# Reshaping a nanobody against tRNA pseudouridine synthase B

Our target was tRNA pseudouridine synthase B from the Bacteroidota/Chlorobiota group, an enzyme that converts uridine to pseudouridine in transfer RNA. The site combined a helix rich in charged side chains with neighbouring strands and loops.

Here is the target: MTGTNKKYDFLQGEVLLFDKSKEWTSFDLVQRVRNVLCRNLGIKKMKVGHAGTLDPLASGLMILCTGKATKQIESFQEKDKEYSAILKLGATTPSYDMETEEEIVPCKLPTKEKIAEILHKFIGESDQVPPLYSAVKIKGVRAFDYARRGEKPKLNPKKVIIKEINLKSIDLPFITIYVKCGKGTYIRSLARDIGRELGCGAYITELRRTKIGNFNVDDAMTIDDFLKNIKTFVTN

And the starting nanobody: QVQLVESGGGLVQAGGSLRLSCAASGFTEKPLAMAWYRQAPGKEREWVAAIIIRDGEIKYADSVKGRFTISRDNAKNTVYLQMNSLKPEDTAVYYCYVTTFEPYWGQGTQVTVSA

Co-folded model of the target and the binder:
Amino acid sequence: MTGTNKKYDFLQGEVLLFDKSKEWTSFDLVQRVRNVLCRNLGIKKMKVGHAGTLDPLASGLMILCTGKATKQIESFQEKDKEYSAILKLGATTPSYDMETEEEIVPCKLPTKEKIAEILHKFIGESDQVPPLYSAVKIKGVRAFDYARRGEKPKLNPKKVIIKEINLKSIDLPFITIYVKCGKGTYIRSLARDIGRELGCGAYITELRRTKIGNFNVDDAMTIDDFLKNIKTFVTN
Amino acid sequence: QVQLVESGGGLVQAGGSLRLSCAASGFTEKPLAMAWYRQAPGKEREWVAAIIIRDGEIKYADSVKGRFTISRDNAKNTVYLQMNSLKPEDTAVYYCYVTTFEPYWGQGTQVTVSA
Repeated sequence: MTGTNKKYDFLQGEVLLFDKSKEWTSFDLVQRVRNVLCRNLGIKKMKVGHAGTLDPLASGLMILCTGKATKQIESFQEKDKEYSAILKLGATTPSYDMETEEEIVPCKLPTKEKIAEILHKFIGESDQVPPLYSAVKIKGVRAFDYARRGEKPKLNPKKVIIKEINLKSIDLPFITIYVKCGKGTYIRSLARDIGRELGCGAYITELRRTKIGNFNVDDAMTIDDFLKNIKTFVTN
Repeated sequence: QVQLVESGGGLVQAGGSLRLSCAASGFTEKPLAMAWYRQAPGKEREWVAAIIIRDGEIKYADSVKGRFTISRDNAKNTVYLQMNSLKPEDTAVYYCYVTTFEPYWGQGTQVTVSA
């Protein structure tokens, strides 16, 4: 690319858009970016943080902030999020994604009309029980630490907002949905609750965050793009 | 062609009332939900109230519960928002929303509540 017309100053601060690949943790991405920047700038450490966790099995938009831009992280965390999700109906897992083992739910799979109707019942404010496999703390211990030990602590509901939810496609037992929601919403919990309302169970097989506020994943770079162009970004 | 036309906005003093309406036309599929949203300057659009068409379930944001009433005309695809006990914080552009298998938005009507 003739190509990088933008001059970066990572120490002063940059807001970077990444498209996180599946199987990476949010922490792994931040660590990798920090280490690459430090190596190529010849410095020992730099502030790099992210503006909202994305599950390891999910893909899509992450906002990373460097240097003084890390002071903006809370403002990004407050923004609405948009997701594309594929749910498998007629089955469930303890984590409500593909991290844990599937259990088939004997049921008659619903019609397209029933699915669309039930999805729209989730519009608005509600109390959502966070998933057991989460960073929510119970007596100072994170819920997923309890889950790894086979324990089932009581999880208190949290207020969430689903601003938009629509059926995008259907290929039973799979459905693809669009969701726009406020901070703190767990799409895994939404999948659980949709499956309960449909009477057939559900869990996430694909999850992709496409937007944070007005930031779009289409404008994001991959970690590979970042690595290929890092010397250009730090020159000057 | 689907059209959503809002009306009833305007300027009102705190404590006053306004009634918004939204006439929906041009649908080839039956609506599944009808709702009102609002957006104040510099803020993200927020959900206000919804009706789920099949069972008539009505939902309100906590910020308007007890003050606002959503309703619809069963013979027409028209949705209403009766806004009572208005506060300056209710100042926003109010949008009609109707969904089928696709979402549709109106162009909005301004509501301004003076202190």

Every verdict here came from a prediction rather than a binding experiment, and the structures were computed too. Numbering runs sequentially along each chain and follows no antibody scheme.

Let's get our bearings. The binder's CDR loops met the target helix from K112 to K121, and CDR3 also reached target N166. The binder's framework lay against target I123 to E125, the strand residues around K163, and the loop at D80. Each variant was made from, and compared with, the best design so far, which I'll call the baseline.

## 1. F101→L

We begin in the binder's CDR3 with F101→L. Predicted affinity fell. The phenylalanine had rested against K112 and A116 on the target helix, whereas leucine reached only K112. Both side chains are hydrophobic, so the likely difference was shape: a broad ring can cover a lysine's hydrocarbon stem and an alanine's methyl group at once. F101 stayed.

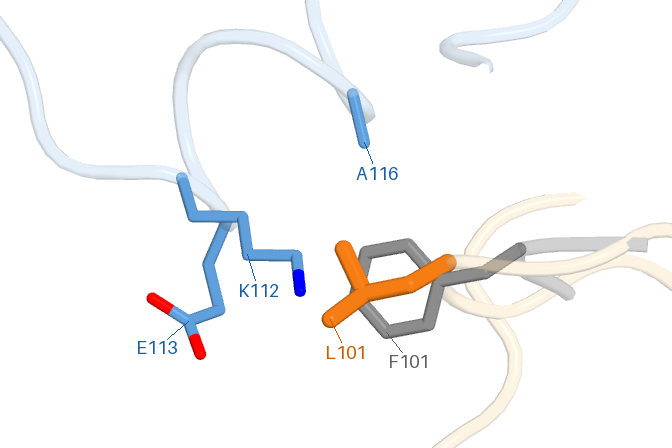
Binder swap F101→L, with the old side chain in gray, the new one in orange, and target K112, E113 and A116 in blue. Each close-up shows one of several predicted models, with close polar atoms joined by dashes; the text counts only contacts that most of the models share.

## 2. R54→K

Over in CDR2, the swap was R54→K, and the modelled interaction got stronger. Arginine had leaned on target E117 and formed a salt bridge with it, and lysine did the same. Elsewhere, binder E57 lost its salt bridge to target K121. Perhaps the slimmer lysine fitted more easily, but the contacts did not explain the gain. This variant became the baseline.

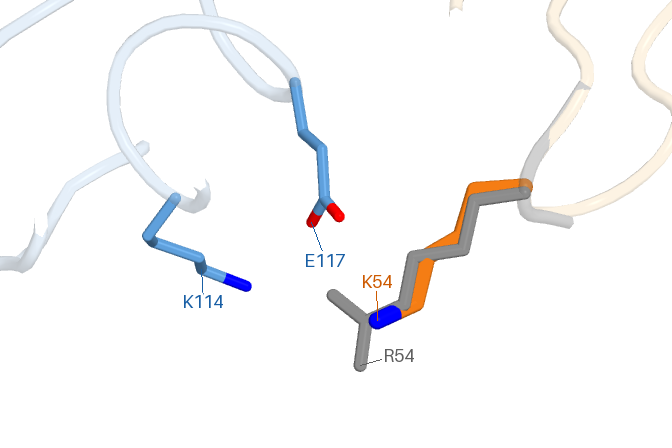
Binder swap R54→K, shown with target K114 and E117.

## 3. I52→L

In the same loop, I52→L was predicted to be about neutral. Isoleucine had sat against target K121; leucine kept that contact and also reached H120. These side chains have the same size and differ in branching, which suggests some freedom of shape at this volume. Notice that the added contact brought no clear benefit. The baseline kept I52.

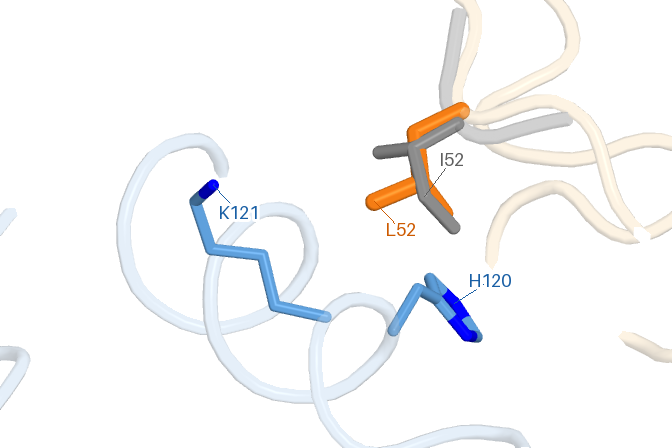
Binder swap I52→L beside target H120 and K121.

## 4. T99→R + F101→D

The CDR3 pair T99→R + F101→D gave a far poorer predicted binder. Beforehand, binder T99 had touched target H120, and F101 had covered target K112, E113 and A116. Afterwards, the nanobody could not be placed reliably, so I can't describe new contacts.

Aspartate would put a negative charge near target E113 where a ring had been, and arginine needs much more room than threonine. Either could have done harm, and this variant could not separate them. Neither swap was kept.

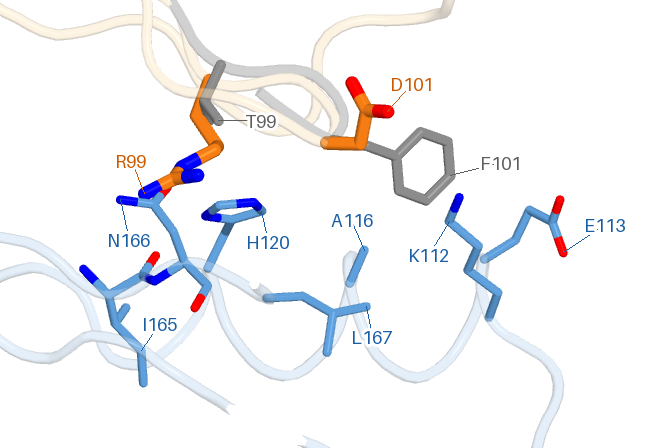
Binder swaps T99→R + F101→D, laid onto the earlier design's pose, with target residues including K112, E113, A116 and H120.

## 5. I52→V

With I52→V in CDR2, predicted affinity fell sharply. Valine still met target K121, as isoleucine had, but framework residue W47 of the binder lost its contact with target I123. Valine is just one carbon smaller. Since leucine had been tolerated, one reading is that this bit of bulk helped seat the neighbouring framework. I52 remained.

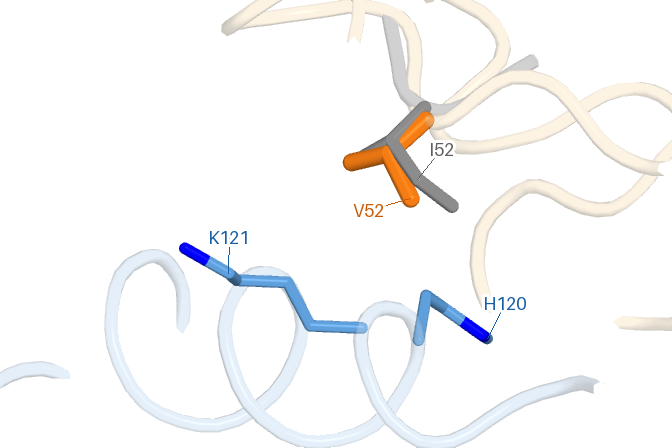
Binder swap I52→V, shown with target H120 and K121.

## 6. Y97→L

At the base of CDR3, Y97→L was predicted to be strongly deleterious. In the baseline, the tyrosine had made a hydrogen bond to N166 on a target strand. With leucine, no trustworthy arrangement of the complex emerged. Leucine lacks both the hydroxyl and the ring, so the cause may have been the lost bond, lost support for the loop, or both. The tyrosine was retained.

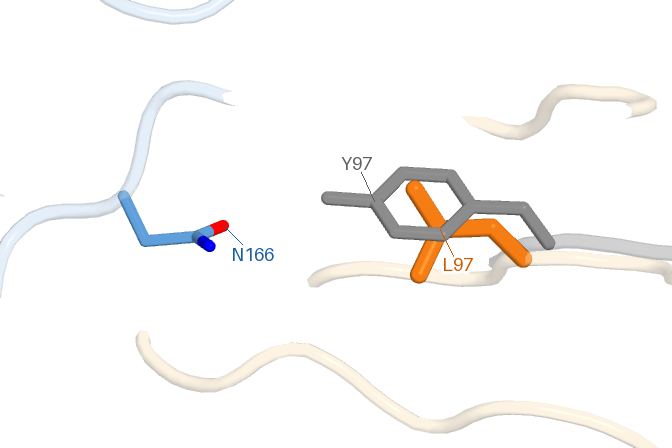
Binder swap Y97→L near target N166.

## 7. F101→H

Further along CDR3, F101→H made the modelled interaction weaker. Phenylalanine had lain across target K112, E113 and A116, while histidine only grazed K112, A116 and L167. So a ring alone was not enough. Put this beside the leucine result, and the patch appeared to prefer a side chain that was both broad and nonpolar. The baseline was unchanged.

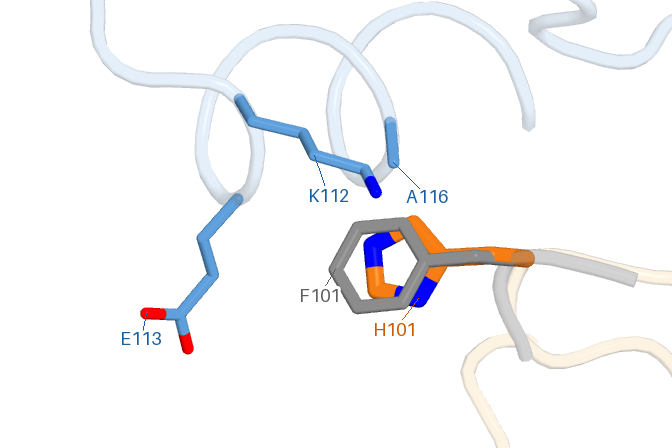
Binder swap F101→H with target K112, E113 and A116.

## 8. I52→Y + T100→L

This variant combined I52→Y + T100→L, in CDR2 and CDR3, and predicted affinity fell steeply. Locally, little changed: tyrosine contacted target K121 as isoleucine had, and leucine, like threonine, only brushed target H120.

Elsewhere, binder L32 came away from target H120, binder T99 gained a hydrogen bond to that histidine, and binder E57 recovered its salt bridge with target K121. The larger side chains may have shifted the loops, but I can't assign the loss to either one. Both were dropped.

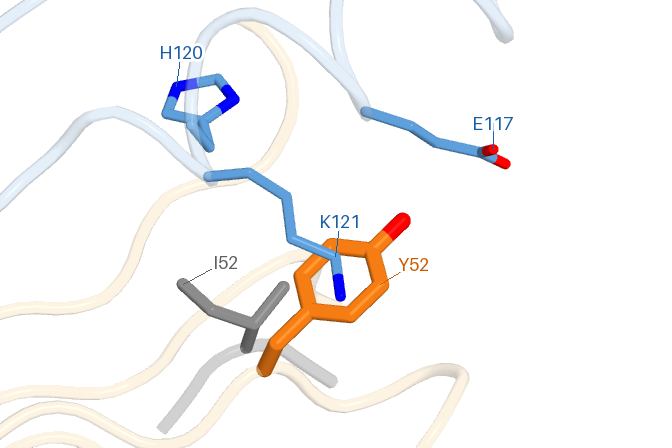
Binder swap I52→Y with target E117, H120 and K121.

## 9. K54→G

Next came K54→G in CDR2, which yielded a much poorer predicted binder. Lysine had given target E117 both a surface to rest on and an opposite charge; glycine hardly reached it. Binder A33 gained a contact with target H120, and T99 a hydrogen bond, without making up the difference. Since arginine and lysine had both paired with E117, the missing charge is a plausible cause, though glycine may also have loosened the loop. K54 stayed.

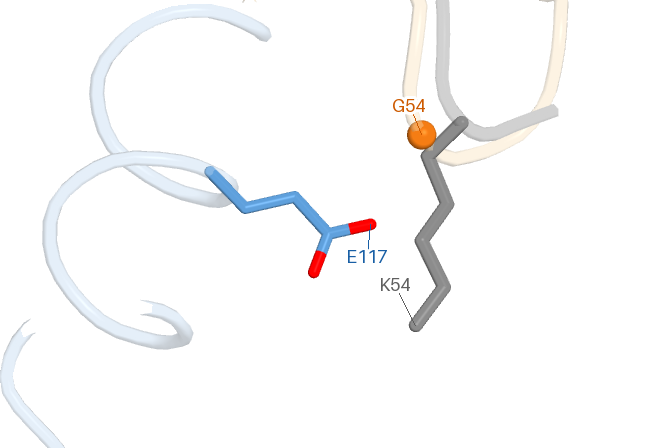
Binder swap K54→G beside target E117.

## 10. P103→K

With P103→K in CDR3, the modelled interaction got much weaker. Proline had nestled against target N166. Lysine gave that up for a salt bridge with target E164, while binder T99 gained a hydrogen bond to target H120.

Why might that be a bad trade? A surface salt bridge competes with water and often earns little, whereas proline restrains the backbone and may have held CDR3 in shape. The baseline kept its proline.

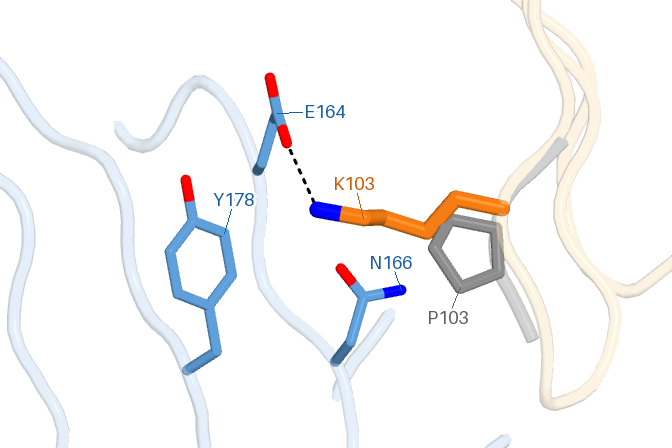
Binder swap P103→K with target E164, N166 and Y178.

## 11. T99→H

Also in CDR3, T99→H was predicted to be highly deleterious. Threonine had fitted against target H120, and with histidine the binder's position became too uncertain to read contacts. The earlier pair containing T99→R had ended the same way, so I suspect there was little room for a large side chain here. T99 was retained.

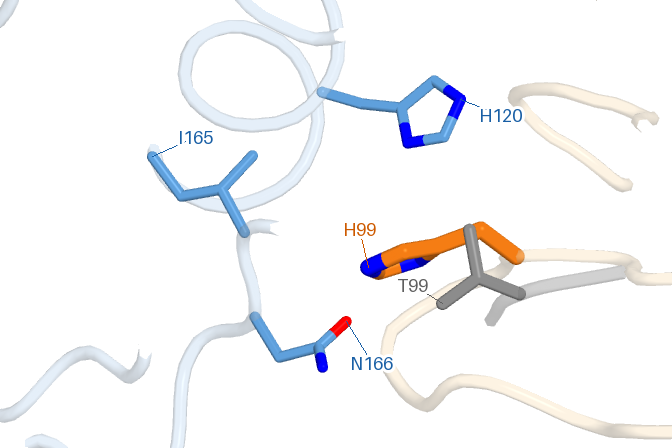
Binder swap T99→H with target H120, I165 and N166.

## 12. P31→I + T100→S

This variant combined P31→I + T100→S, in CDR1 and CDR3, and predicted affinity rose. Neither proline nor isoleucine at position 31 made lasting contact with the target, and serine at 100 skimmed target H120 just as threonine had.

The changes appeared next door. Binder K30 gained a salt bridge to target E117, binder A33 settled against target H120, and binder T99 formed a hydrogen bond with H120. That bond had also appeared in much poorer variants, so it was no guarantee by itself. The swaps probably worked indirectly by reshaping the loops, though neither can take the credit alone. Both entered the baseline.

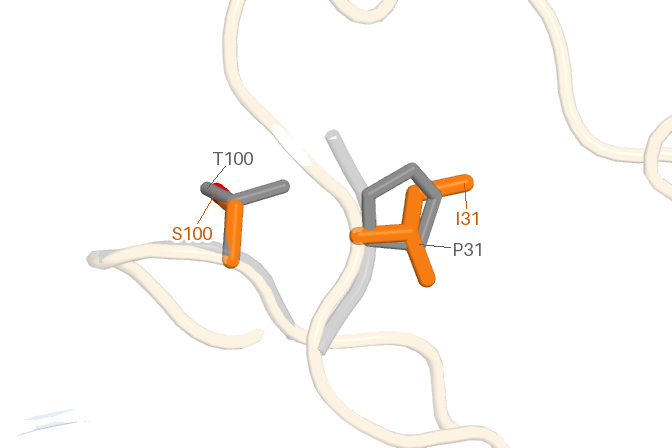
Binder swaps P31→I + T100→S, with no target residue close enough to be drawn.

## 13. A33→N

In CDR1, A33→N left the modelled interaction far weaker. Alanine's methyl group had tucked against target H120. Asparagine made only glancing contact with target H120 and I123, and binder T99 lost its hydrogen bond to H120. A larger, polar side chain seems to have disturbed a close fit around the histidine. The alanine stayed.

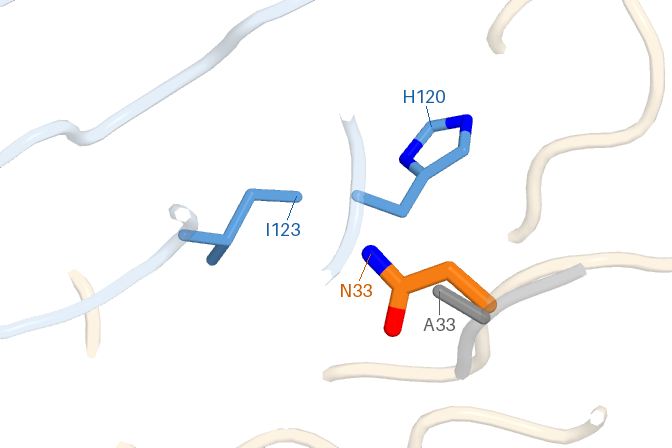
Binder swap A33→N beside target H120 and I123.

## 14. S100→D

Back in CDR3, S100→D produced a much poorer predicted binder. Serine and aspartate alike scarcely met target H120, so the contacts offered no explanation. The new negative charge may have been hard to accommodate, or may have altered the loop's shape, but those are guesses. S100 was carried forward.

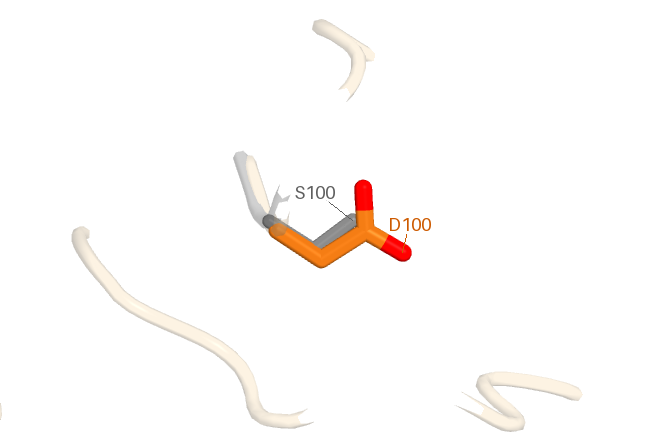
Binder swap S100→D, with no target residue near enough to appear.

## 15. L32→F

In CDR1, L32→F was predicted to be beneficial. Leucine had contacted target A116 and H120; phenylalanine kept both and extended to E113 and E117. Binder K30 also came to rest on target E113, although binder A33 lost its contact with H120.

These target residues lie along one face of the helix. The wider ring probably covered that face more fully, including the hydrocarbon parts of the glutamates. This variant became the baseline.

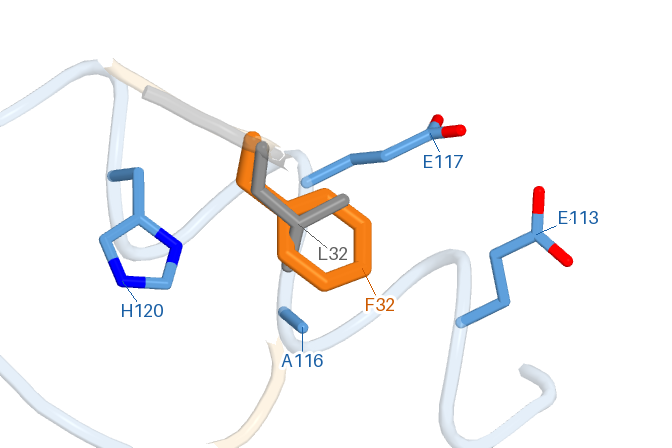
Binder swap L32→F with target E113, A116, E117 and H120.

## 16. I52→Y + T99→L

With I52→Y + T99→L, in CDR2 and CDR3, predicted affinity fell a long way. Tyrosine kept isoleucine's contact with target K121, added H120, and hydrogen-bonded to the backbone of target I123. Meanwhile, binder K59 lost its own bond to that backbone. Leucine still touched target H120 but lacked threonine's hydrogen bond.

Both variants containing Y52 fared badly, yet each carried a second swap, so the tyrosine's own effect remained unresolved. The baseline stood.

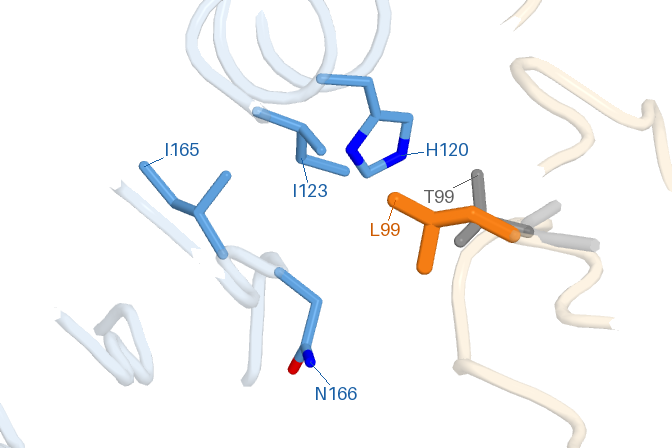
Binder swap T99→L with target H120, I123, I165 and N166.

## What this target wants from a binder

The best design carried P31→I + L32→F + R54→K + T100→S. It was a far better predicted binder than the start, with a confidently modelled interface.

Here is its sequence: QVQLVESGGGLVQAGGSLRLSCAASGFTEKIFAMAWYRQAPGKEREWVAAIIIKDGEIKYADSVKGRFTISRDNAKNTVYLQMNSLKPEDTAVYYCYVTSFEPYWGQGTQVTVSA

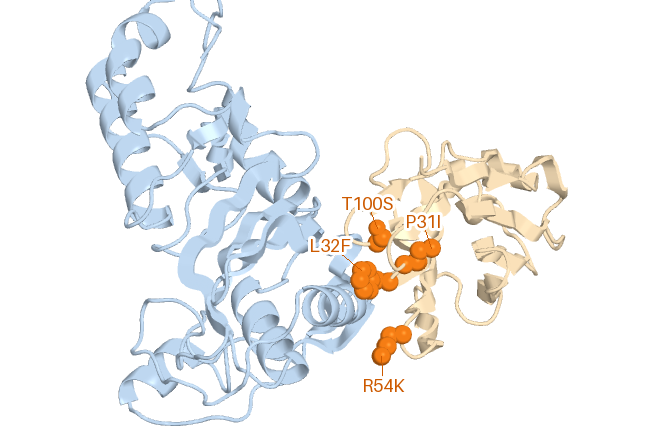
The whole final complex, with the target in pale blue, the binder in pale orange, and side chains that differ from the start as orange spheres.

So what should you take home? Along the target helix, the predictions favored broad, nonpolar rings at binder positions 32 and 101, with complementary charges nearby. In the final model, binder K30 formed salt bridges with target E113 and E117, and binder D55 with target K121. Lysine was the best residue tried at 54, although by the end it lay against E117 without a salt bridge.

Around target H120 and K121, the predictions favored modest size: alanine at binder position 33, a hydrogen-bonding threonine at 99, and isoleucine or leucine at 52. Binder I31 and S100 helped as a pair despite little direct contact.

Toward the strands, they favored keeping binder P103 and Y97, though the tyrosine's hydrogen bond was not among the final contacts. Framework residues Y37, E44, R45, W47, D62 and W105, together with K59 in CDR2, completed the binder's interface and were never varied.

Finally, the predictions argued against shrinking binder positions 52, 54 or 101, enlarging 33 or 99, placing aspartate at 100, or trading the proline at 103 for lysine, even with a new salt bridge on offer.